The target is a SycD family chaperone from the type III secretion system of Gammaproteobacteria. Its site is a largely helical surface that mixes hydrophobic patches with charged side chains, and the starting binder, a 78-residue minibinder, lays two helices across it. All structures and binding effects here are computed estimates that would need testing by experiment.

Target sequence: MKEHEFETLQEYLQQGGSIKMLGDIDQHDLDLLSRYGSQLMNYGDYEGAKRIFYLLMRVDQWNSDYFFALGTCCQQLKQHEEAIFCFSRAGIINIEDPRSPYYAGKSYLEVGNIHYAAKSFQAAIRVCNCHSDNNWDEIAQLAKQALAPLLKEVQDV

Starting binder: MKKKSFKKYLKEVDEVLKEYKKKEKDFFEYYIDIWAGISEGLSDKEALKIAKKNSKSFIKELKKVYKKLAIEAIEILK

Co-folded model of the target and the binder:
């Protein structure tokens, strides 16, 4: 990976450059940029990572991974309405991925929407049930733990 | 040579995306309702089949909107 290329691109984007001024961008360049965005997340620079994944989303708007990453950046920045939008797009594109409804549920909790938080966590559990392997067992457990106290709150009296 | 502001075009894009952002949120809530067991007569696999069909239809509509926006951007930049 050419770290110098990433630093130059970062400066260009920070100065308000547009995707169109970069010329042709192939998949190799998108992968490098995605890795850089992930590095920024690992360093806790969620604002920088958000800009990177926003750019990636503008170039390849049907890649659910870019929307999912953008959503987690927004969630870490406490921008929960934006995070819910990102997770909803990622979930619509990749409807078999239970992470989207699970993380949307966490943001619904943060904005006080208990009703959709509970529904989101239950959706994540049901998506996990559709998989024949145990790749999503952790998401299923987390969703069940989050759902349990909410069922008491949404119960009609 | 085009002298129209790309900034004005981006404002139009923002208005369109705001409307479809709301529609995507409404669709996601419907998707969640299917999964949350509102339809007690549906197995998880049956609910997934319906969700896949509906998401593909909605994605097709979104692709038409974004293609139209991309064509407009190209025409402005000519």
């Amino acid at each position: 990976m050419k770290e110098h290329e990433f630093e130059t691109l970062q400066e260009y984007l920070q100065q308000g450059g547009s995707i169109k001024m970069l010329g042709d961008i192939d998949q190799h360049d998108l992968d490098l940029l995605s890795r850089y965005g992930s590095q920024l997340m690992n360093y806790g620079d969620y604002e920088g990572a958000k800009r990177i994944f926003y750019l990636l989303m503008r170039v390849d708007q049907w890649n659910s991974d870019y929307f999912f990453a953008l959503g987690t950046c927004c969630q870490q920045l406490k921008q929960h309405e934006e995070a819910i939008f990102c997770f909803s797009r990622a979930g619509i594109i990749n409807i078999e991925d239970p992470r989207s409804p699970y993380y949307a549920g966490k943001s619904y909790l943060e904005v006080g929407n208990i009703h959709y938080a509970a529904k989101s966590f239950q959706a994540a559990i049901r998506v996990c049930n559709c998989h024949s392997d145990n790749n999503w067992d952790e998401i299923a457990q987390l969703a069940k733990q989050a759902l349990a106290p909410l069922l008491k709150e949404v119960q009609d009296v | 040579m085009k002298k129209k502001s790309f900034k004005k075009y981006l404002k139009e894009v923002d208005e369109v995306l705001k409307e479809y952002k709301k529609k995507e949120k409404d669709f996601f809530e419907y998707y969640i309702d299917i999964w949350a067991g509102i339809s007690e007569g549906l197995s998880d696999k049956e609910a997934l089949k319906i969700a896949k069909k509906n998401s593909k239809s909605f994605i097709k509509e979104l692709k038409k909107v974004y293609k139209k926006l991309a064509i407009e951007a190209i025409e402005i930049l000519k």

Mutations are always in the binder. Each trial is compared with the parent sequence, the best design up to that point, which changes only when a variant improves on it.

## Trial 1: Lys21Met

The predicted verdict on Lys21Met is an equivalent binder. In the first helix, both side chains rest against the target's Phe85, suggesting that this contact uses lysine's hydrocarbon stem rather than its charge.

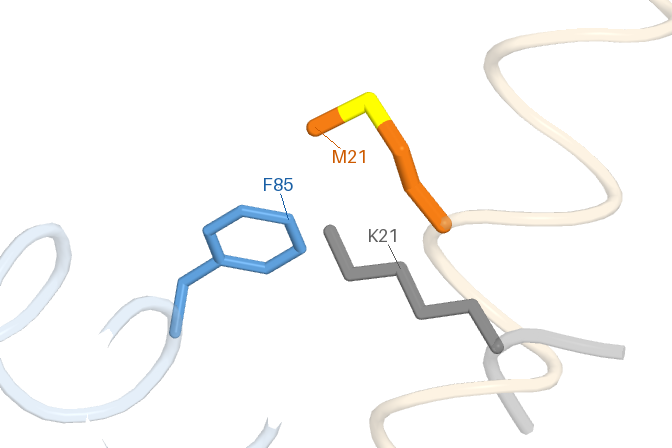
Lys21Met beside target Phe85, with the old side chain gray, the new one orange and target residues blue. Each close-up shows one of several predicted models, with close polar atoms joined by dashes; the text follows the consensus of the predictions, so the two can differ.

## Trial 2: Asp44Gln + Lys52Arg + Tyr66His

The computed consequence of Asp44Gln + Lys52Arg + Tyr66His, all in the second helix, is preserved binding. Gln44 gives up the salt bridge to the target's Arg126, while Arg52 keeps the one to its Glu96. His66 trades packing on the target's Gln61 and Trp62 for a hydrogen bond to Gln61. Gains and losses may cancel.

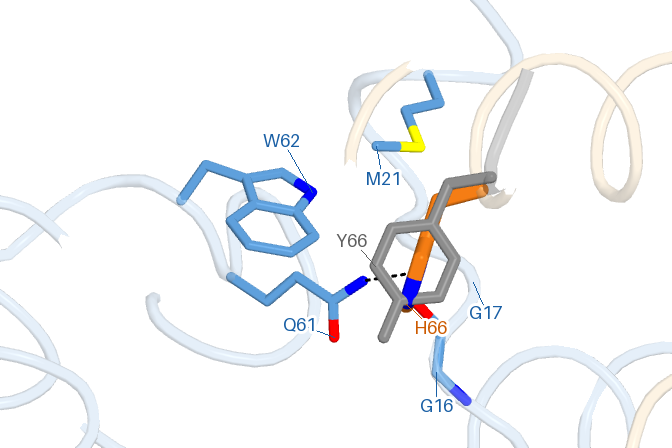
Tyr66His near target Gln61 and Trp62, with the old binder laid onto the new pose.

## Trial 3: Phe27Tyr

For Phe27Tyr, predicted affinity is similar to the parent's. Either ring lies against the target's Ile92, and the added hydroxyl finds no partner there.

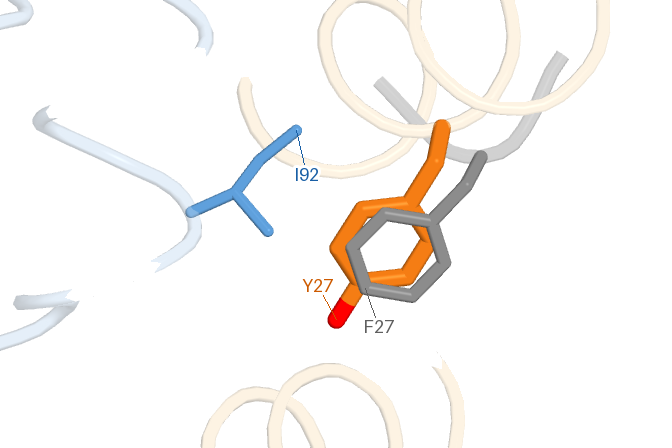
Phe27Tyr beside target Ile92, with the old binder laid onto the new pose.

## Trial 4: Lys25Arg + Phe28Leu + Ala51Phe

Set Lys25Arg + Phe28Leu + Ala51Phe against the parent, and the variant is predicted to bind more weakly. It has no reliable pose, so only the old contacts guide us. Lys25 grazes the target's Ser88, Phe28 covers its Ser88 and Ala104, and Ala51 meets its Ile95. Shrinking residue 28 could leave a gap, and enlarging residue 51 could cause crowding.

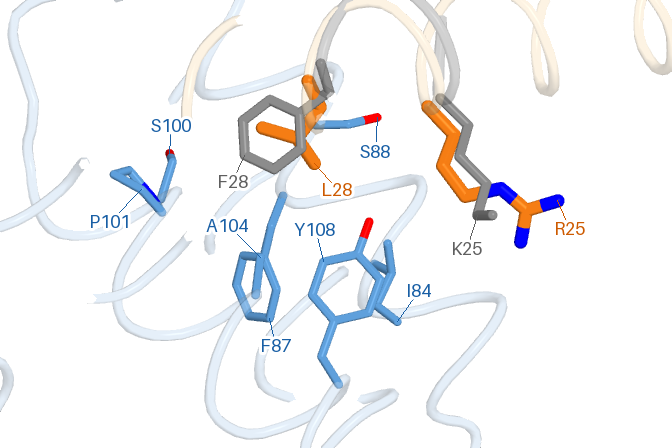
Phe28Leu and Lys25Arg near target Ser88 and Ala104, with the variant laid onto the earlier pose.

## Trial 5: Ala36Arg + Ala51Trp + Leu62Tyr

Incorporating Ala36Arg + Ala51Trp + Leu62Tyr is expected to reduce affinity. The variant cannot be placed with confidence. Ala36 sits against the target's Lys119 and Gln122, where arginine might be repelled, and the other mutations add bulk beside its Ile95 and Trp62. No single cause is isolated.

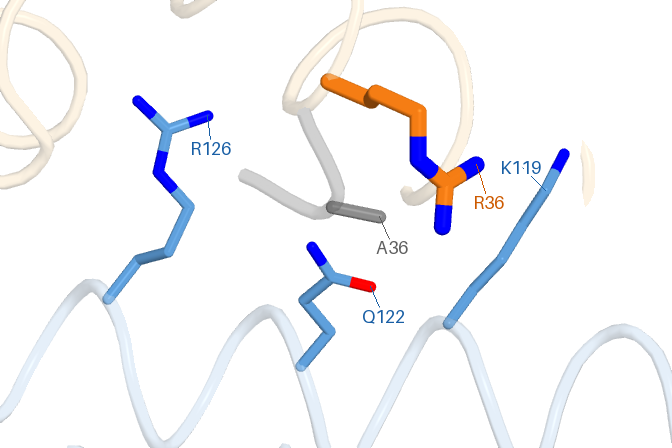
Ala36Arg near target Lys119, Gln122 and Arg126, with the variant laid onto the earlier pose.

## Trial 6: Leu17Asn

The call for Leu17Asn is that predicted binding is up. Leu17 has no lasting target contact, whereas Asn17 touches the target's Phe85 and hydrogen-bonds to its Arg89. The pose also shifts, bringing binder Phe6 onto target Leu55 and Val59, and binder Tyr9 onto target Ile19. The gain may therefore reflect both the new bond and better seating of the first helix. This variant becomes the parent sequence.

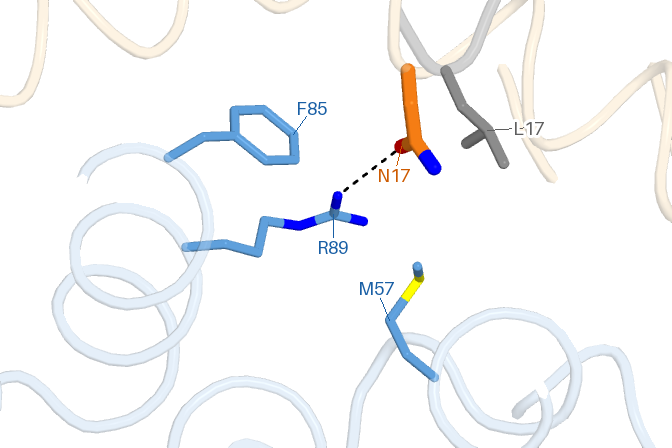
Leu17Asn near target Phe85 and Arg89, with the old binder laid onto the new pose.

## Trial 7: Glu24Gln

The modelled verdict on Glu24Gln is an improved binder. Glu24 forms a salt bridge with the target's Arg89. Gln24 instead hydrogen-bonds to Arg89, Ser88 and the backbone of Phe85, and packs against Phe85, Arg89 and Ile92. An amide both donates and accepts hydrogen bonds, which probably suits this spot better than a carboxylate. The mutation is carried forward.

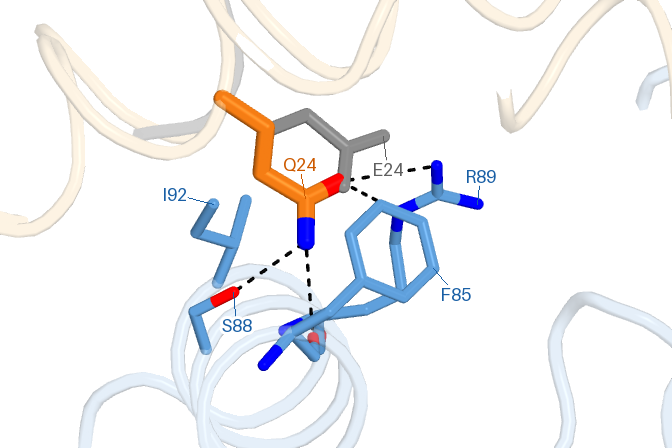
Glu24Gln among target Phe85, Ser88, Arg89 and Ile92.

## Trial 8: Phe27Val + Ile38Asp + Ser55Arg

The predicted consequence of Phe27Val + Ile38Asp + Ser55Arg is strengthened binding. Val27 still reaches the target's Ile92, and residue 38 makes no steady contact either way. Ser55 touches the target's Ile92 and Ile95; Arg55 keeps the Ile92 contact and hydrogen-bonds to its backbone. Elsewhere, binder Glu29 and Tyr66 gain hydrogen bonds to target Tyr108 and Arg89 respectively, while binder Gln24 leaves Ile92. The credit cannot be divided, and all three mutations join the parent sequence.

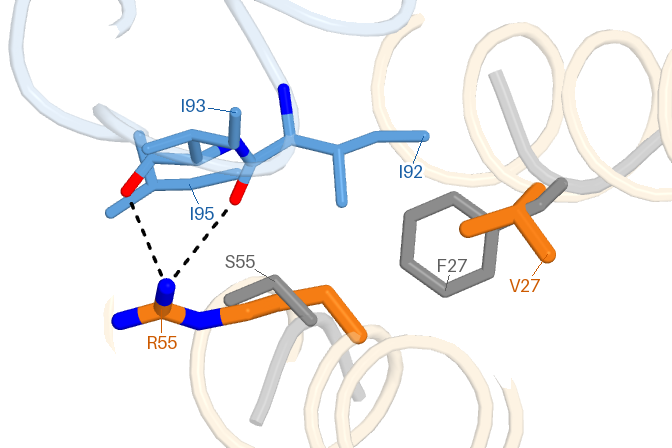
Ser55Arg and Phe27Val near target Ile92, Ile93 and Ile95.

## Trial 9: Glu29Lys

With Glu29Lys, computed affinity is similar. Lysine loses the hydrogen bond and packing with the target's Tyr108 but stays against its Tyr116, so that bond appears dispensable.

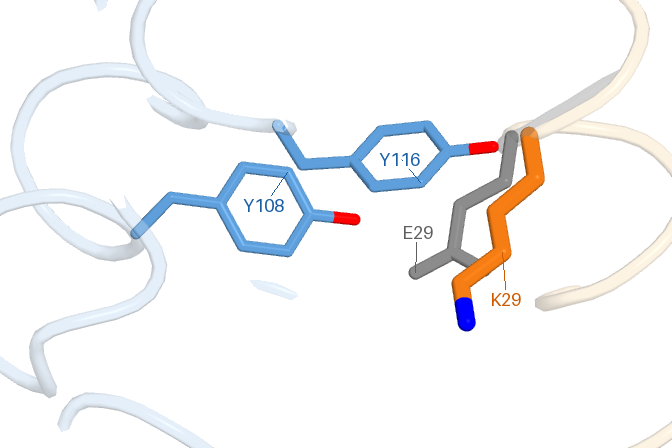
Glu29Lys beside target Tyr108 and Tyr116.

## Trial 10: Ala73Phe

Ala73Phe and the parent are predicted to bind about equally. Ala73, late in the second helix, only brushes the target's Ile19, and the larger ring finds no stable contact.

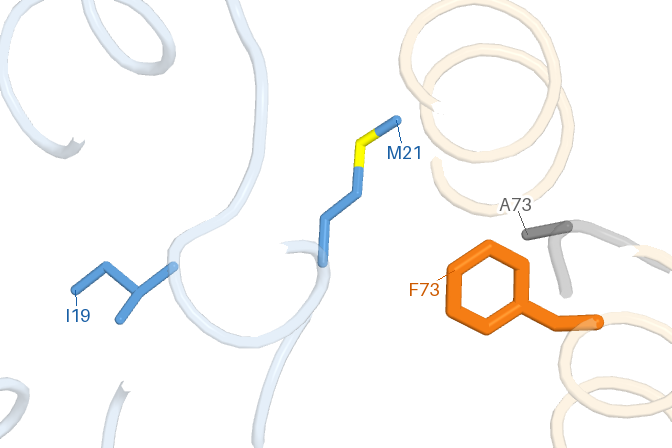
Ala73Phe near target Ile19 and Met21.

## Trial 11: Leu10Ile + Phe58His + Glu75Pro

Incorporating Leu10Ile + Phe58His + Glu75Pro is expected to reduce affinity sharply. Ile10 keeps the target's Arg58 but loses its Leu55, and binder Tyr9 loses a hydrogen bond to target Gln61. His58 puts a more polar ring against the target's Ile92. Residue 75 has no steady contact, but proline lacks a backbone NH and may disrupt the second helix. Any of these could contribute.

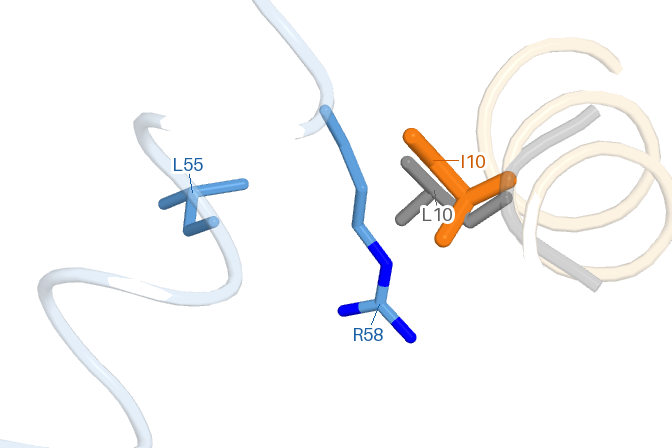
Leu10Ile beside target Leu55 and Arg58.

## Trial 12: Asp33Ser + Asp44Asn + Ile59Phe

For Asp33Ser + Asp44Asn + Ile59Phe, the call is that predicted binding is flat. Ser33 surrenders a salt bridge to the target's Lys119 and a hydrogen bond to its Tyr116. Asn44 holds the target's Arg126 by a hydrogen bond instead of a salt bridge. Phe59 adds the target's Ile93 to existing contacts with Trp62 and Ile92, perhaps offsetting the losses.

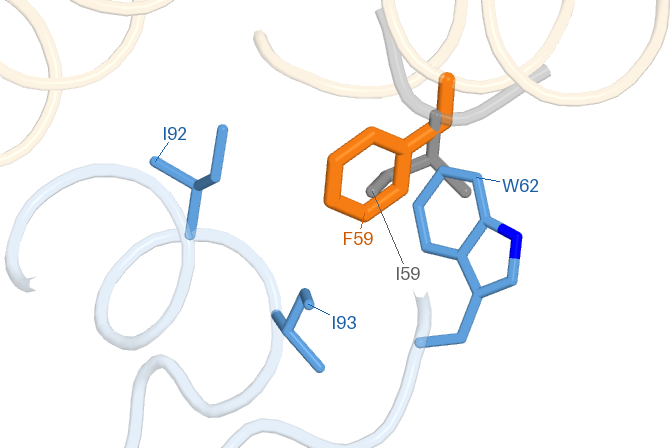
Ile59Phe among target Trp62, Ile92 and Ile93.

## Trial 13: Lys63Glu

The computed verdict on Lys63Glu is an equivalent binder. Both residues lean on the target's Trp62, and the contact survives the charge reversal.

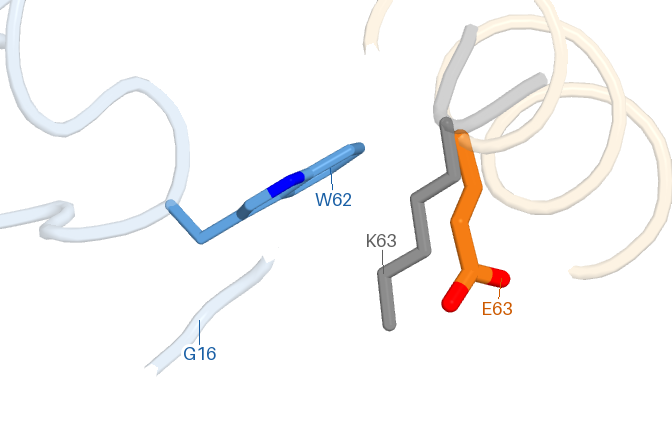
Lys63Glu near target Trp62 and Gly16.

## Trial 14: Phe58Trp

The modelled consequence of Phe58Trp is weakened binding. Tryptophan still meets the target's Ile92, and binder Arg55 gains contact with target Ile95, so the contacts do not explain the loss. The larger ring may simply fit less well.

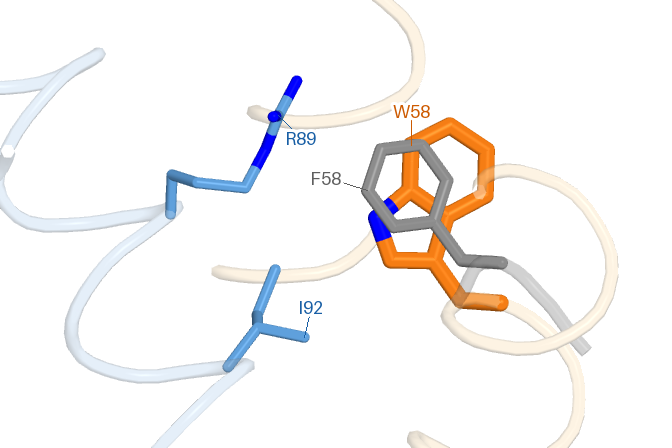
Phe58Trp near target Arg89 and Ile92.

## Trial 15: Lys63Arg

Predicted affinity for Lys63Arg is similar to the parent's. Arginine lies against the target's Trp62, as lysine and glutamate do, suggesting that charge matters little here.

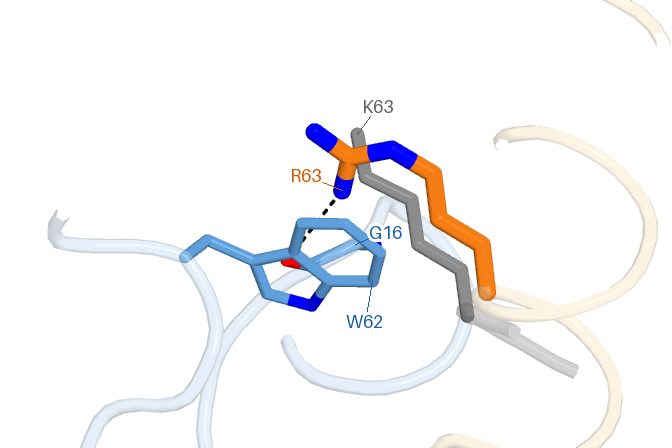
Lys63Arg near target Trp62 and Gly16.

## Trial 16: Asp38His + Arg55Val + Leu62Trp

Compared with the parent, Asp38His + Arg55Val + Leu62Trp is predicted to bind far more weakly. Residue 38 still has no steady contact. Val55 touches the target's Ile92 and Ile95 but cannot make arginine's hydrogen bond to the Ile92 backbone. Binder Leu62 packs against target Trp62 and Arg89, whereas its replacement only skims that tryptophan. The pose shifts, and despite some new contacts, binder Leu10 leaves target Leu55 and Arg58, and binder Tyr9 loses its bond to target Gln61. The damage seems to spread well beyond the mutated positions.

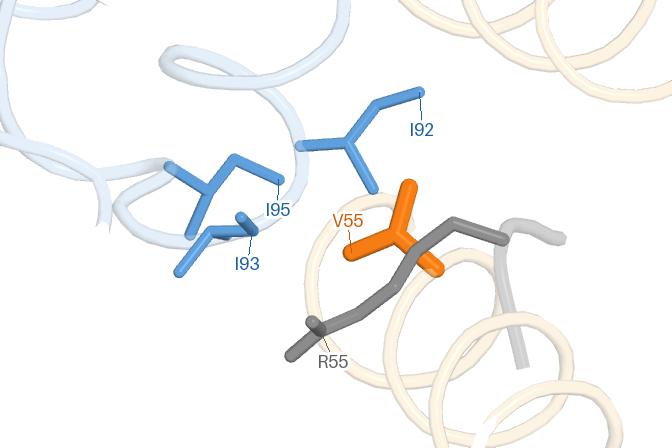
Arg55Val near target Ile92, Ile93 and Ile95.

## Trial 17: Phe58Leu

Incorporating Phe58Leu is expected to leave affinity about the same. Leucine makes only glancing contact with the target's Ile92, while binder Asp44 gains contact with target Cys130. Position 58 apparently tolerates a smaller hydrophobic side chain better than a larger one.

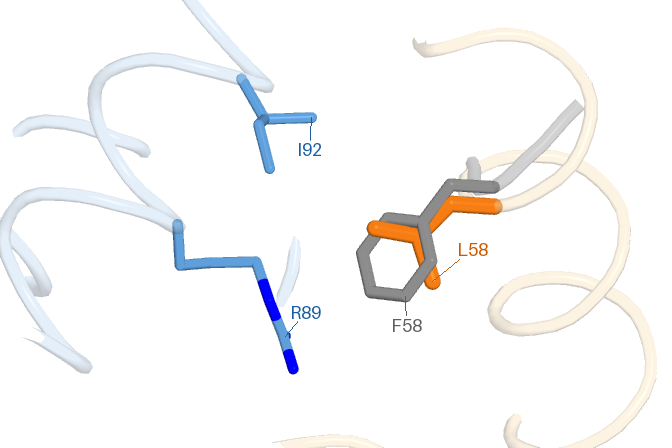
Phe58Leu near target Arg89 and Ile92.

## What the target favors

The best design overall comes from trial 8 and carries Leu17Asn + Glu24Gln + Phe27Val + Ile38Asp + Ser55Arg. It is predicted to bind far better than the starting binder, with a confidently modelled interface.

Final binder: MKKKSFKKYLKEVDEVNKEYKKKQKDVFEYYIDIWAGDSEGLSDKEALKIAKKNRKSFIKELKKVYKKLAIEAIEILK

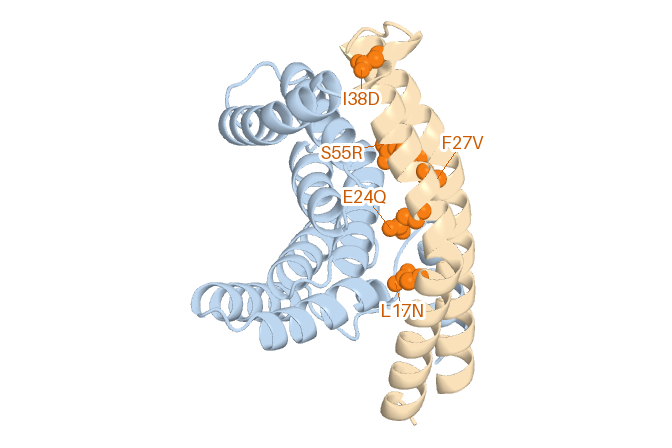
The final complex, with the target pale blue, the binder pale orange and side chains that differ from the start as orange spheres.

The predictions most clearly favor amide side chains at binder positions 17 and 24, hydrogen-bonding around the target's Phe85, Ser88 and Arg89. They also favor hydrophobic cover for the target's Ile92, supplied by binder residues 27, 28, 58 and 59, with arginine at 55 reaching its backbone, although that arginine is never tested alone. Binder Phe6, Tyr9 and Leu10 seat the first helix against target Ile19, Leu55 and Arg58, while binder Trp35, never varied, lies across target Ala123, Arg126, Val127 and Cys130.

Binder positions 21, 29 and 63 appear tolerant of changes in charge. The predictions argue against tryptophan at binder position 58. On weaker evidence from combined mutations, they also discourage large aromatics at 51 and 62, proline in the second helix, and changes that pull Leu10 away from the target.